Mutating a minibinder against an ArsC family regulator

One arginine near the target's C terminus lay between salt bridges and hydrophobic packing, paired with aspartates of the starting binder while a binder leucine rested against it. The target was an ArsC family transcriptional regulator from Lentilactobacillus, or possibly one domain of it, and the binder was a 94-residue miniprotein. All structures and binding outcomes here were computed, not measured.

Target sequence: MINLLVAPSSTSSRKARQWLTEHDLTFRERDIYRRPLRPGEIKQILRLSENGCEDIVATRSNAYKQNKDRLDSLPLSQFIEVLAKHPEMLKRPIIFNDEKLLVGFNDEEIRNFLPRSLRKHNLEILLKKVAN

Starting binder sequence: DPESSSSEELELLRQILIQLMDLLADPGDGEEELKETLAKFAKSNSGNNPVSIVLKILSKAKNPSEFERRVVEFFRPYFGSDSRFFRIFRRLRR

Predicted complex (target, then binder):
Amino acid sequence: MINLLVAPSSTSSRKARQWLTEHDLTFRERDIYRRPLRPGEIKQILRLSENGCEDIVATRSNAYKQNKDRLDSLPLSQFIEVLAKHPEMLKRPIIFNDEKLLVGFNDEEIRNFLPRSLRKHNLEILLKKVAN
Amino acid sequence: DPESSSSEELELLRQILIQLMDLLADPGDGEEELKETLAKFAKSNSGNNPVSIVLKILSKAKNPSEFERRVVEFFRPYFGSDSRFFRIFRRLRR
């Protein structure tokens, strides 16, 4: 199941929703301001990340910058509690399933959420273009 | 056709490598069929096509990190600093 975490008035969130819809993918959409992530849900997302919190934290947000020194000194478990209470510190959109995570809209990487059979078919089409 | 590649040919090569590395990093249903399809393509298209190159590197690599390193080293001159290619490659290593 694809999960799409969005914030109001996010252009990238709208682009991600539109892409998933246009490709007939089933997904659950969640407005993280209306229903913030629980700490356990943030831990789940972090397990999918390559670089941990760096991948999901909006370090350029005012909330983060104004508290940078304090937040950078917190143990991970306490920092996760802060993120759960302050969804404005999270990058958006966040797109994930049980295996994969994409933070932000990227029209090439989002293709990795297509069914494996379709991704294999698309590769076969590209290979035919190289074949003589 | 390495020396005379157009921007369109380089873009096609980039797309093939990105999608190939994604499929190889994401094992699932039909992985054996995928490997057979790739091997068949590599045999029918002699020379330096991207599939045969990746498969040759895969066969020689001792571990996933070496595989990733060799793919990057071989294809980096074609892509320069395209971070999208390297992002997918890092997934294969993990």

That arginine was Arg119. With Lys100, Arg116 and Lys120, it formed a basic patch on the target, met by the binder's Asp22, Leu23, Asp26 and Glu33. Further along the target's helix, Leu123, Leu126, Leu127 and Val130 offered a hydrophobic strip to the binder's Leu12, Ile16, Leu20, Phe41 and Val51. Each candidate was made from the best design so far, called the baseline, and compared with it.

Variant D22E+L34A, scored against the target, showed essentially no change in predicted affinity. In the binder's first helix, Glu22 lost the aspartate's salt bridge to target Arg119 but hydrogen-bonded to target Asn112. In the second, Ala34 gave up the leucine's packing on target Lys120. A new salt bridge from binder Asp26 to target Arg116 may have compensated. The starting design remained the baseline.

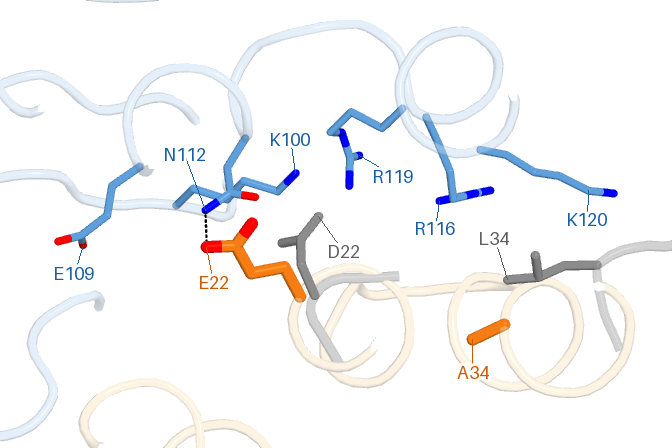
D22E+L34A, with old side chains in gray, new ones in orange and target residues, including Asn112, Arg119 and Lys120, in blue. Only one of the repeated predictions is pictured each time, with dashes for its possible hydrogen bonds; only those that persist from model to model count as bonds in the text.

E31Q+F41Y probably left the binder holding the target more tightly, by the prediction. Both positions lay in the second helix. Glu31 had only grazed target Arg116, and Gln31 made no lasting contact. Tyr41 kept the phenylalanine's packing on target Leu127 and also reached Glu124 and Lys128. An aromatic ring with a polar tip plausibly suited this border between hydrophobic and charged surface, although neither mutation was tested alone. The pair entered the baseline.

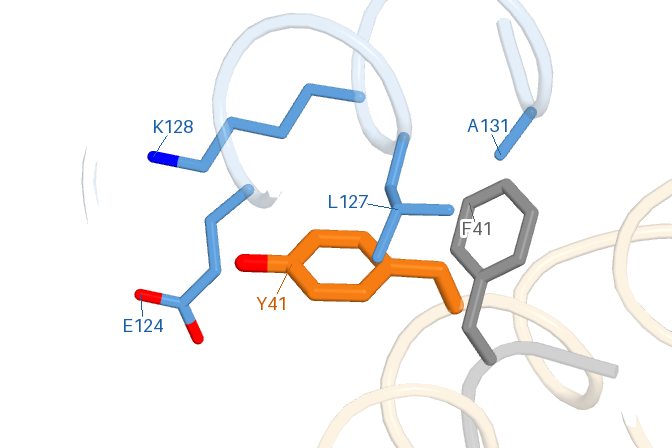
F41Y with target Glu124, Leu127, Lys128 and Ala131.

Given L23Y+R93E, the candidate was expected to fall far short of the baseline in binding. No reliable bound arrangement emerged. Binder Leu23 had nestled among target Arg116, Arg119, Lys120 and Leu123, where a tyrosine might not fit. Binder Arg93, in a loop, had formed a salt bridge with target Glu50, which a glutamate could repel. This candidate could not separate the two effects.

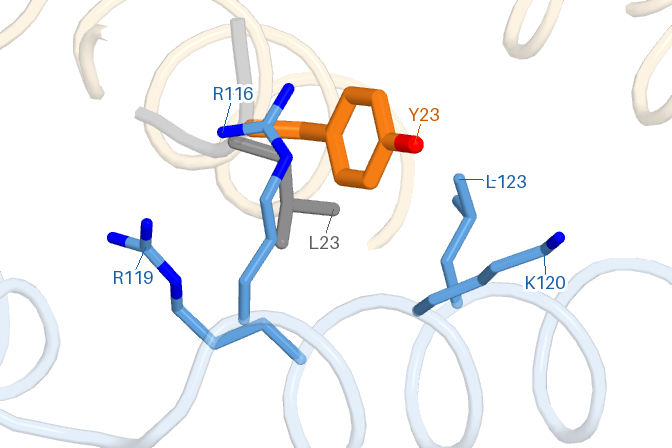
L23Y with target Arg116, Arg119, Lys120 and Leu123.

Per the model, L34D probably impaired recognition of the target severely. Binder Leu34 had only brushed target Arg116 and Leu123, whereas Asp34 formed salt bridges with Arg116 and Lys120. However, binder Ile16 and Leu23 both lost their packing on target Leu123. Since alanine had been tolerated here alongside D22E, the likelier problem was a charge disturbing nearby hydrophobic packing, rather than the missing leucine.

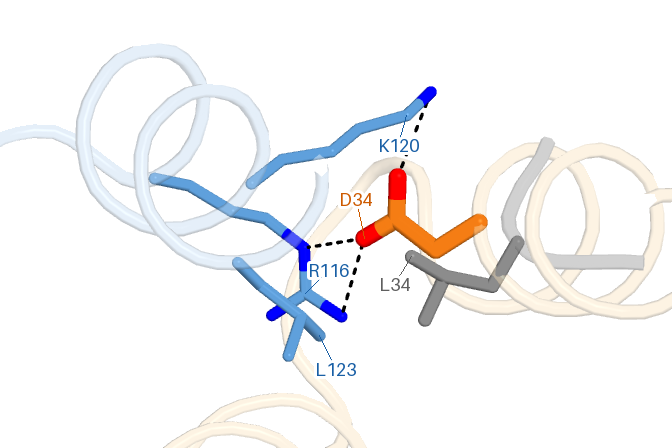
L34D with target Arg116, Lys120 and Leu123.

Scoring L23Q+P27K against the target gave a large predicted loss in affinity. The binder could not be placed with confidence. Glutamine put a polar amide where binder Leu23 had packed, and lysine replaced the loop proline that had rested on target Glu99. Either could have contributed, though position 23 had now figured in two similar results.

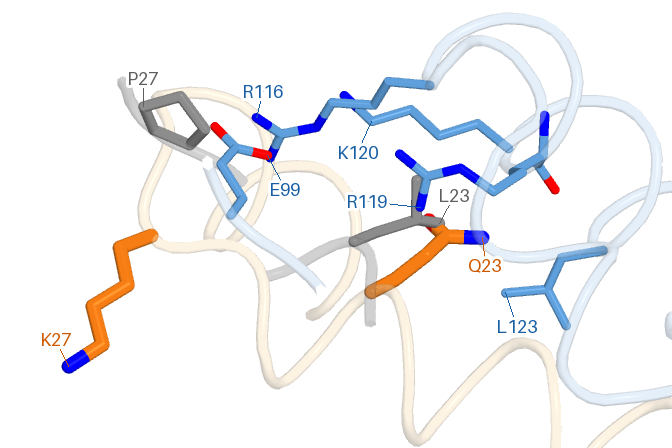
L23Q+P27K with target Glu99, Arg116, Arg119, Lys120 and Leu123.

L23D was predicted to leave the binder holding the target far less tightly. Again there was no dependable complex. An aspartate might seem a natural partner for target Arg116, Arg119 and Lys120, but arginine and lysine have long hydrocarbon stems beneath their charged tips. Binder Leu23 apparently used those stems, together with target Leu123, as a hydrophobic pocket.

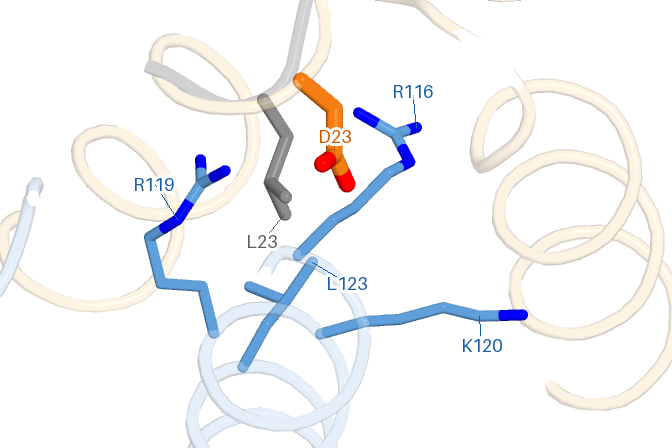
L23D, laid onto the earlier design's pose, with target Arg116, Arg119, Lys120 and Leu123.

With L38Q+R94Q, the candidate was expected to bind much more weakly than the baseline. Binder Leu38, in the second helix, had packed on target Leu127, and Gln38 did not. Binder Ile16 also lost target Leu123 and Val130. At the binder's tail, Gln94 exchanged a marginal contact with target Glu50 for a hydrogen bond to target Asn51. The lost hydrophobic packing seemed the likelier cause, but was not isolated.

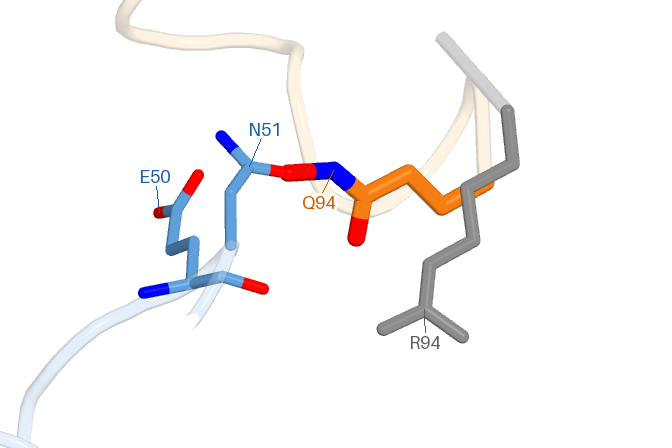
R94Q with target Glu50 and Asn51.

According to the model, L23Y alone probably did severe harm to recognition. As before, no credible binding arrangement was found, so R93E had not been needed for the earlier result. Tyrosine is largely hydrophobic, which suggested that the space between target Arg116, Arg119, Lys120 and Leu123 also restricted size or shape.

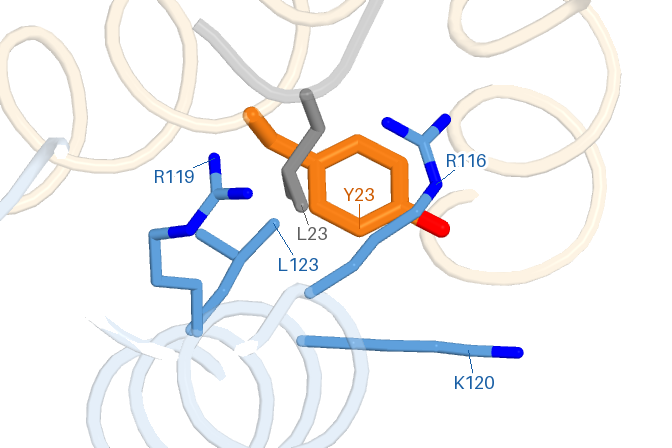
L23Y with target Arg116, Arg119, Lys120 and Leu123.

Variant E33D came out with about the same predicted affinity. Asp33, in the binder's second helix, preserved the glutamate's salt bridges to target Arg116 and Lys120 and its packing on Lys120. Those flexible partners could presumably adjust to an acid one carbon shorter. The baseline kept Glu33.

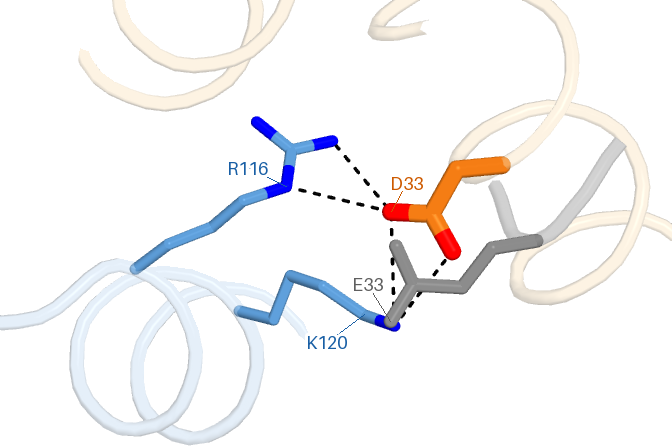
E33D with target Arg116 and Lys120.

P27K+E33D probably left binding about as tight as before, in the model. Binder Lys27 packed on target Glu99 as the proline had, while Asp33 retained the salt bridge to target Lys120 but not to Arg116. Neither mutation was kept. The tolerance of Lys27 here pointed to L23Q as the damaging half of the earlier pair.

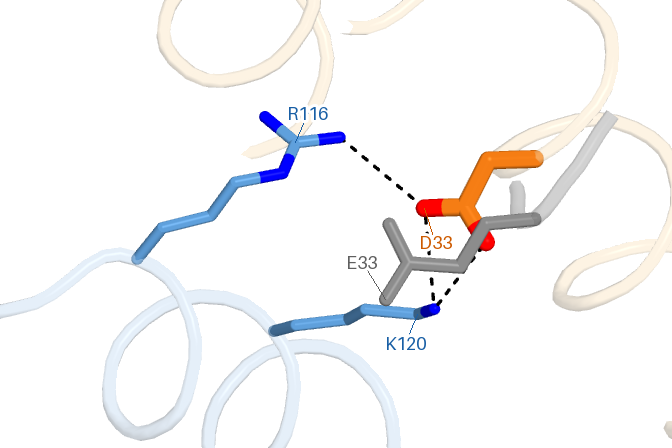
E33D with target Arg116 and Lys120.

Given L38F+P50L, the candidate was expected to roughly equal the baseline in binding. Binder Phe38 kept target Leu127 and added Leu123 and Glu124, but neighboring Thr37 lost its packing on target Lys120 and Glu124. In the binder's third helix, Leu50 lost the proline's contact with target Val130, which binder Val51 picked up. Gains and losses may have cancelled, and the baseline stood.

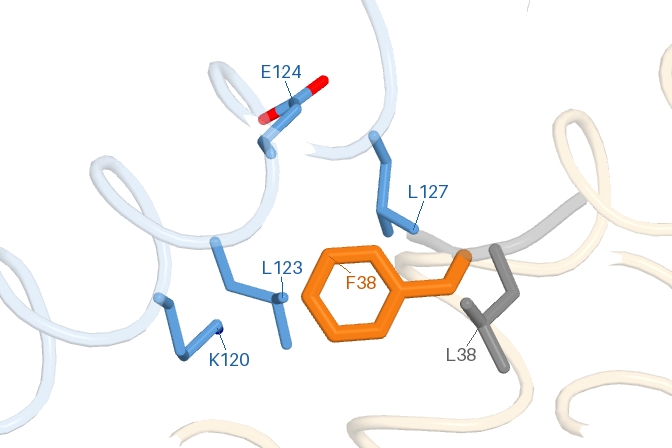
L38F with target Lys120, Leu123, Glu124 and Leu127.

The model indicated that D26V probably impaired recognition greatly. From the loop after the binder's first helix, Asp26 had formed salt bridges with target Lys100, Arg116 and Arg119. Valine could make none of these and hardly reached the target. Removing the charge also ended an unfavorable approach to target Glu99, but that relief was apparently small beside the loss.

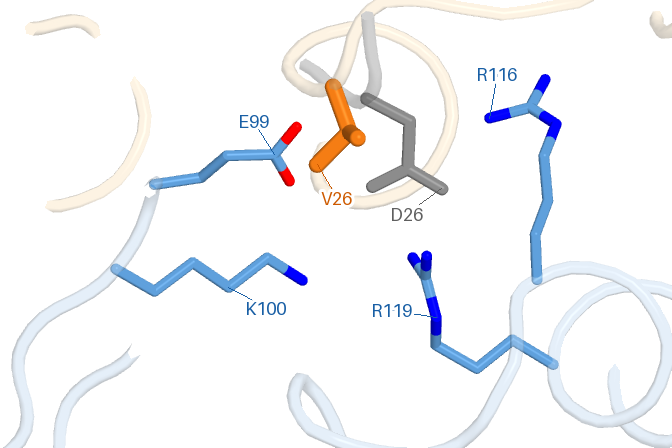
D26V with target Glu99, Lys100, Arg116 and Arg119.

Variant L23I, scored against the target, showed a large loss in predicted affinity. Even this isomer of leucine yielded no trustworthy complex. Isoleucine branches at the carbon next to the backbone, while leucine branches one carbon further out. The pocket around target Arg119 and Leu123 therefore seemed to require leucine's shape as well as its hydrophobicity.

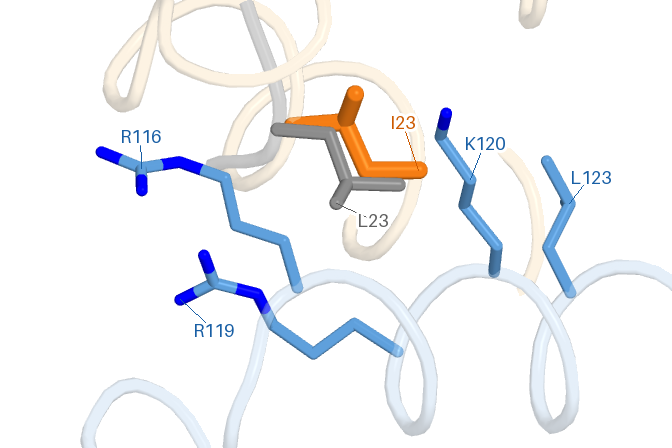
L23I with target Arg116, Arg119, Lys120 and Leu123.

I18S was predicted to leave the binder gripping the target more tightly. Ile18, in the first helix, had made no stable target contact, and Ser18 only skimmed target Glu108. Elsewhere, binder Leu12 gained packing on target Leu126, and binder Val51 on target Val130. Those same contacts had appeared with E33D without a benefit, so they did not fully explain the gain. A small polar residue may simply have suited this edge better. I18S joined E31Q+F41Y in the baseline.

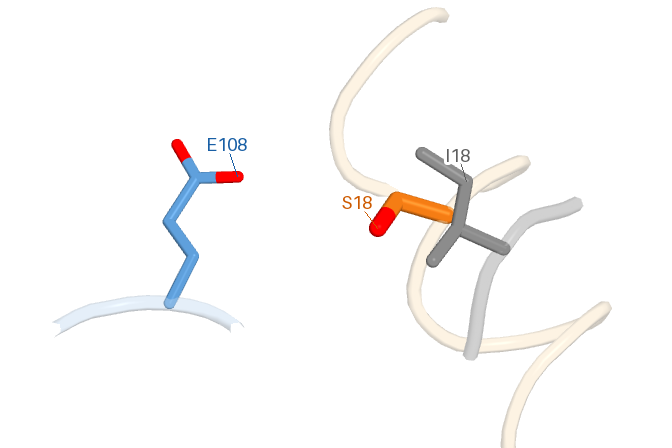
I18S with target Glu108.

With N45T, the candidate was expected to fall short of the new baseline in binding. Asn45, in a binder loop, had hydrogen-bonded to the backbone of target Ala131. The shorter, branched threonine lost that bond and made only glancing contact with Val130 and Ala131. Binder Ile16 also lost target Leu123 and Val130. Despite some new packing elsewhere, the asparagine seemed useful for securing the end of the target's helix.

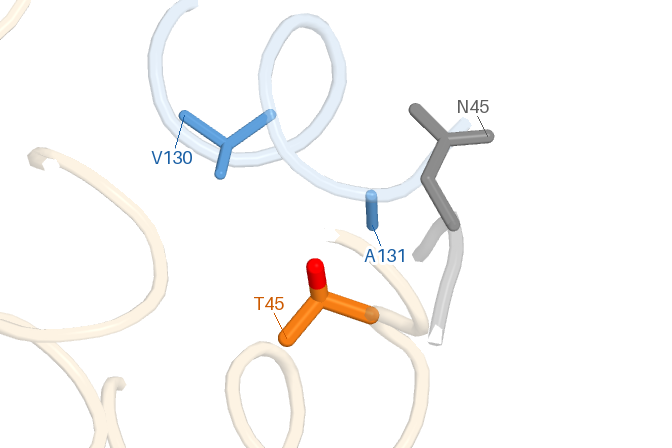
N45T with target Val130 and Ala131, the old binder laid onto the new pose.

Per the model, A39R+R93L probably weakened recognition sharply. Binder position 39, in the second helix, had no steady target contact before or after, and Leu93 merely grazed target Glu50, where this baseline's Arg93 had held no lasting contact. The losses lay elsewhere: binder Ile16, Glu33 and Leu38 parted from target Val130, Arg116 and Leu127, respectively. The effect looked indirect and could not be assigned to either mutation.

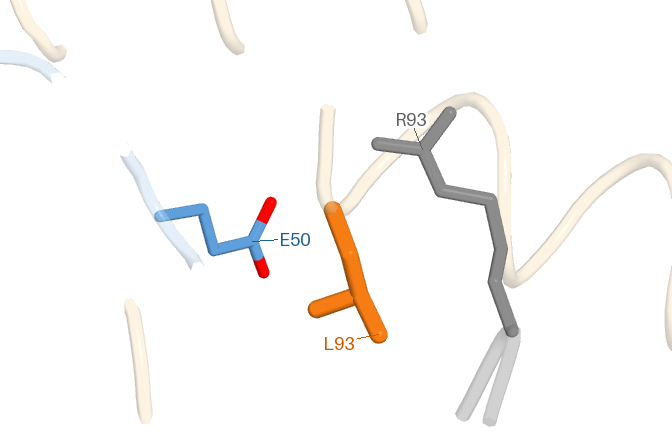
R93L with target Glu50, the old binder laid onto the new pose.

Scored against the target, R14L brought a loss in predicted affinity. Arg14, in the binder's first helix, had formed a salt bridge with target Glu108, and leucine made no lasting contact in its place. Binder Glu11 no longer sat close to the like charge of Glu108, but that apparently did not make up for the missing ion pair.

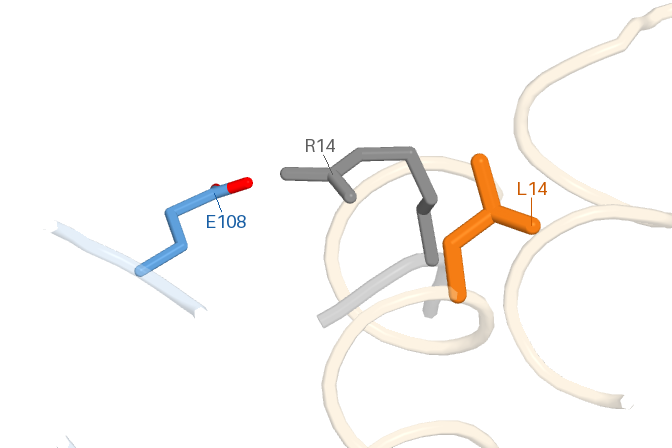
R14L with target Glu108.

P50I probably left the modelled binding just about as tight. Like leucine before it, isoleucine at binder position 50 gave up the proline's packing on target Val130, and binder Leu12 lost target Leu126. The proline's contact thus appeared dispensable, though replacing it offered nothing, and Pro50 stayed.

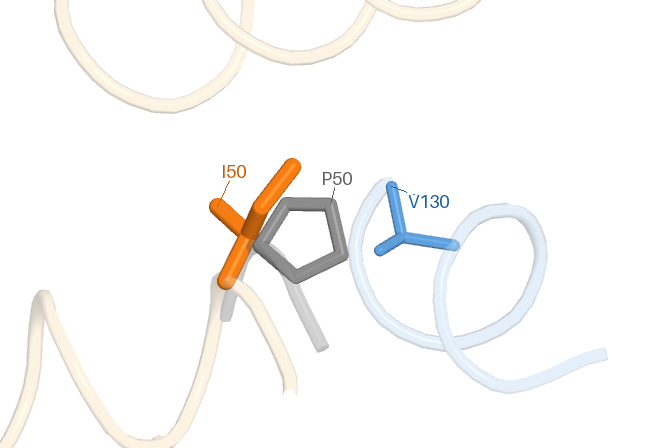
P50I with target Val130.

Given L23N, the candidate was expected to bind far more weakly than the baseline. Binder Asn23 hydrogen-bonded to the backbone of target Arg119 and Lys120 and still packed on Arg119, but lost the leucine's packing on Arg116, Lys120 and Leu123. The binder shifted, and its Leu12 left target Leu126 and Lys129. New hydrogen bonds apparently could not substitute for filling the pocket.

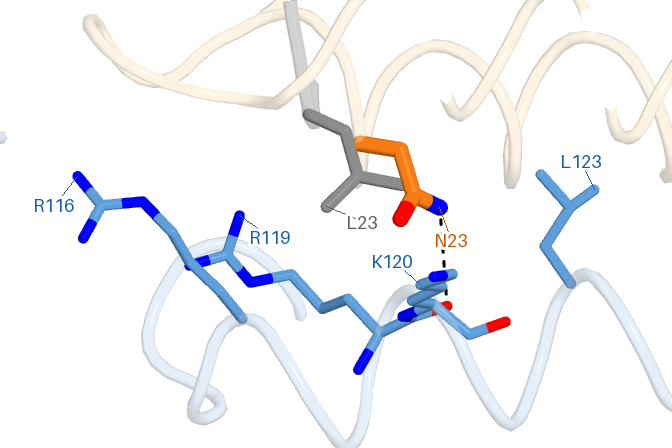
L23N with target Arg116, Arg119, Lys120 and Leu123.

The best design overall carried I18S+E31Q+F41Y. It had a confidently modelled interface and was predicted to bind better than the starting design.

Final binder sequence: DPESSSSEELELLRQILSQLMDLLADPGDGQEELKETLAKYAKSNSGNNPVSIVLKILSKAKNPSEFERRVVEFFRPYFGSDSRFFRIFRRLRR

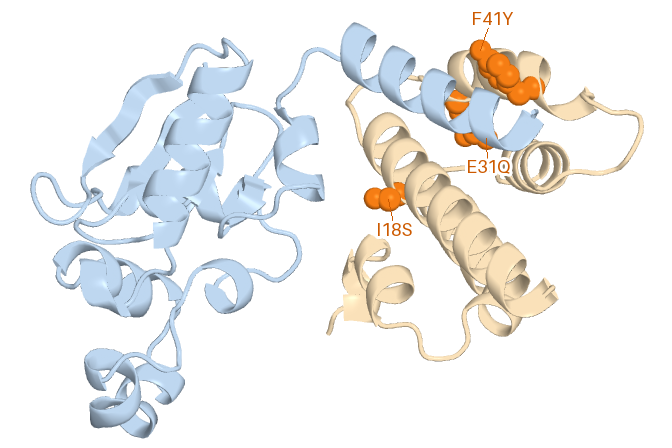
The whole final complex, with the target in pale blue, the binder in pale orange and side chains that differ from the start as orange spheres.

At the target's basic patch, the predictions favored leucine at binder position 23, packed among Arg116, Arg119, Lys120 and Leu123. Every replacement tried, whether aromatic, polar, acidic or differently branched, fared much worse. They also favored an acid at binder position 26, facing target Lys100, Arg116 and Arg119, and accepted either acid at position 33.

Along the target's hydrophobic strip, the favored design kept binder Leu12, Ile16 and Val51, though these were never varied, and a hydrophobic residue at position 38 against target Leu127. Tyr41, introduced together with Gln31, covered the strip's charged border. Around the edges, the predictions preferred binder Arg14 and Ser18 near target Glu108, and Asn45 against the backbone of target Ala131, while positions 27 and 50 tolerated the changes tried. They argued against aspartate at binder position 34, against replacing Arg14 or Asp26 with hydrophobic residues, and more generally against gaining salt bridges or hydrogen bonds at the expense of packing on target Leu123 and Leu127.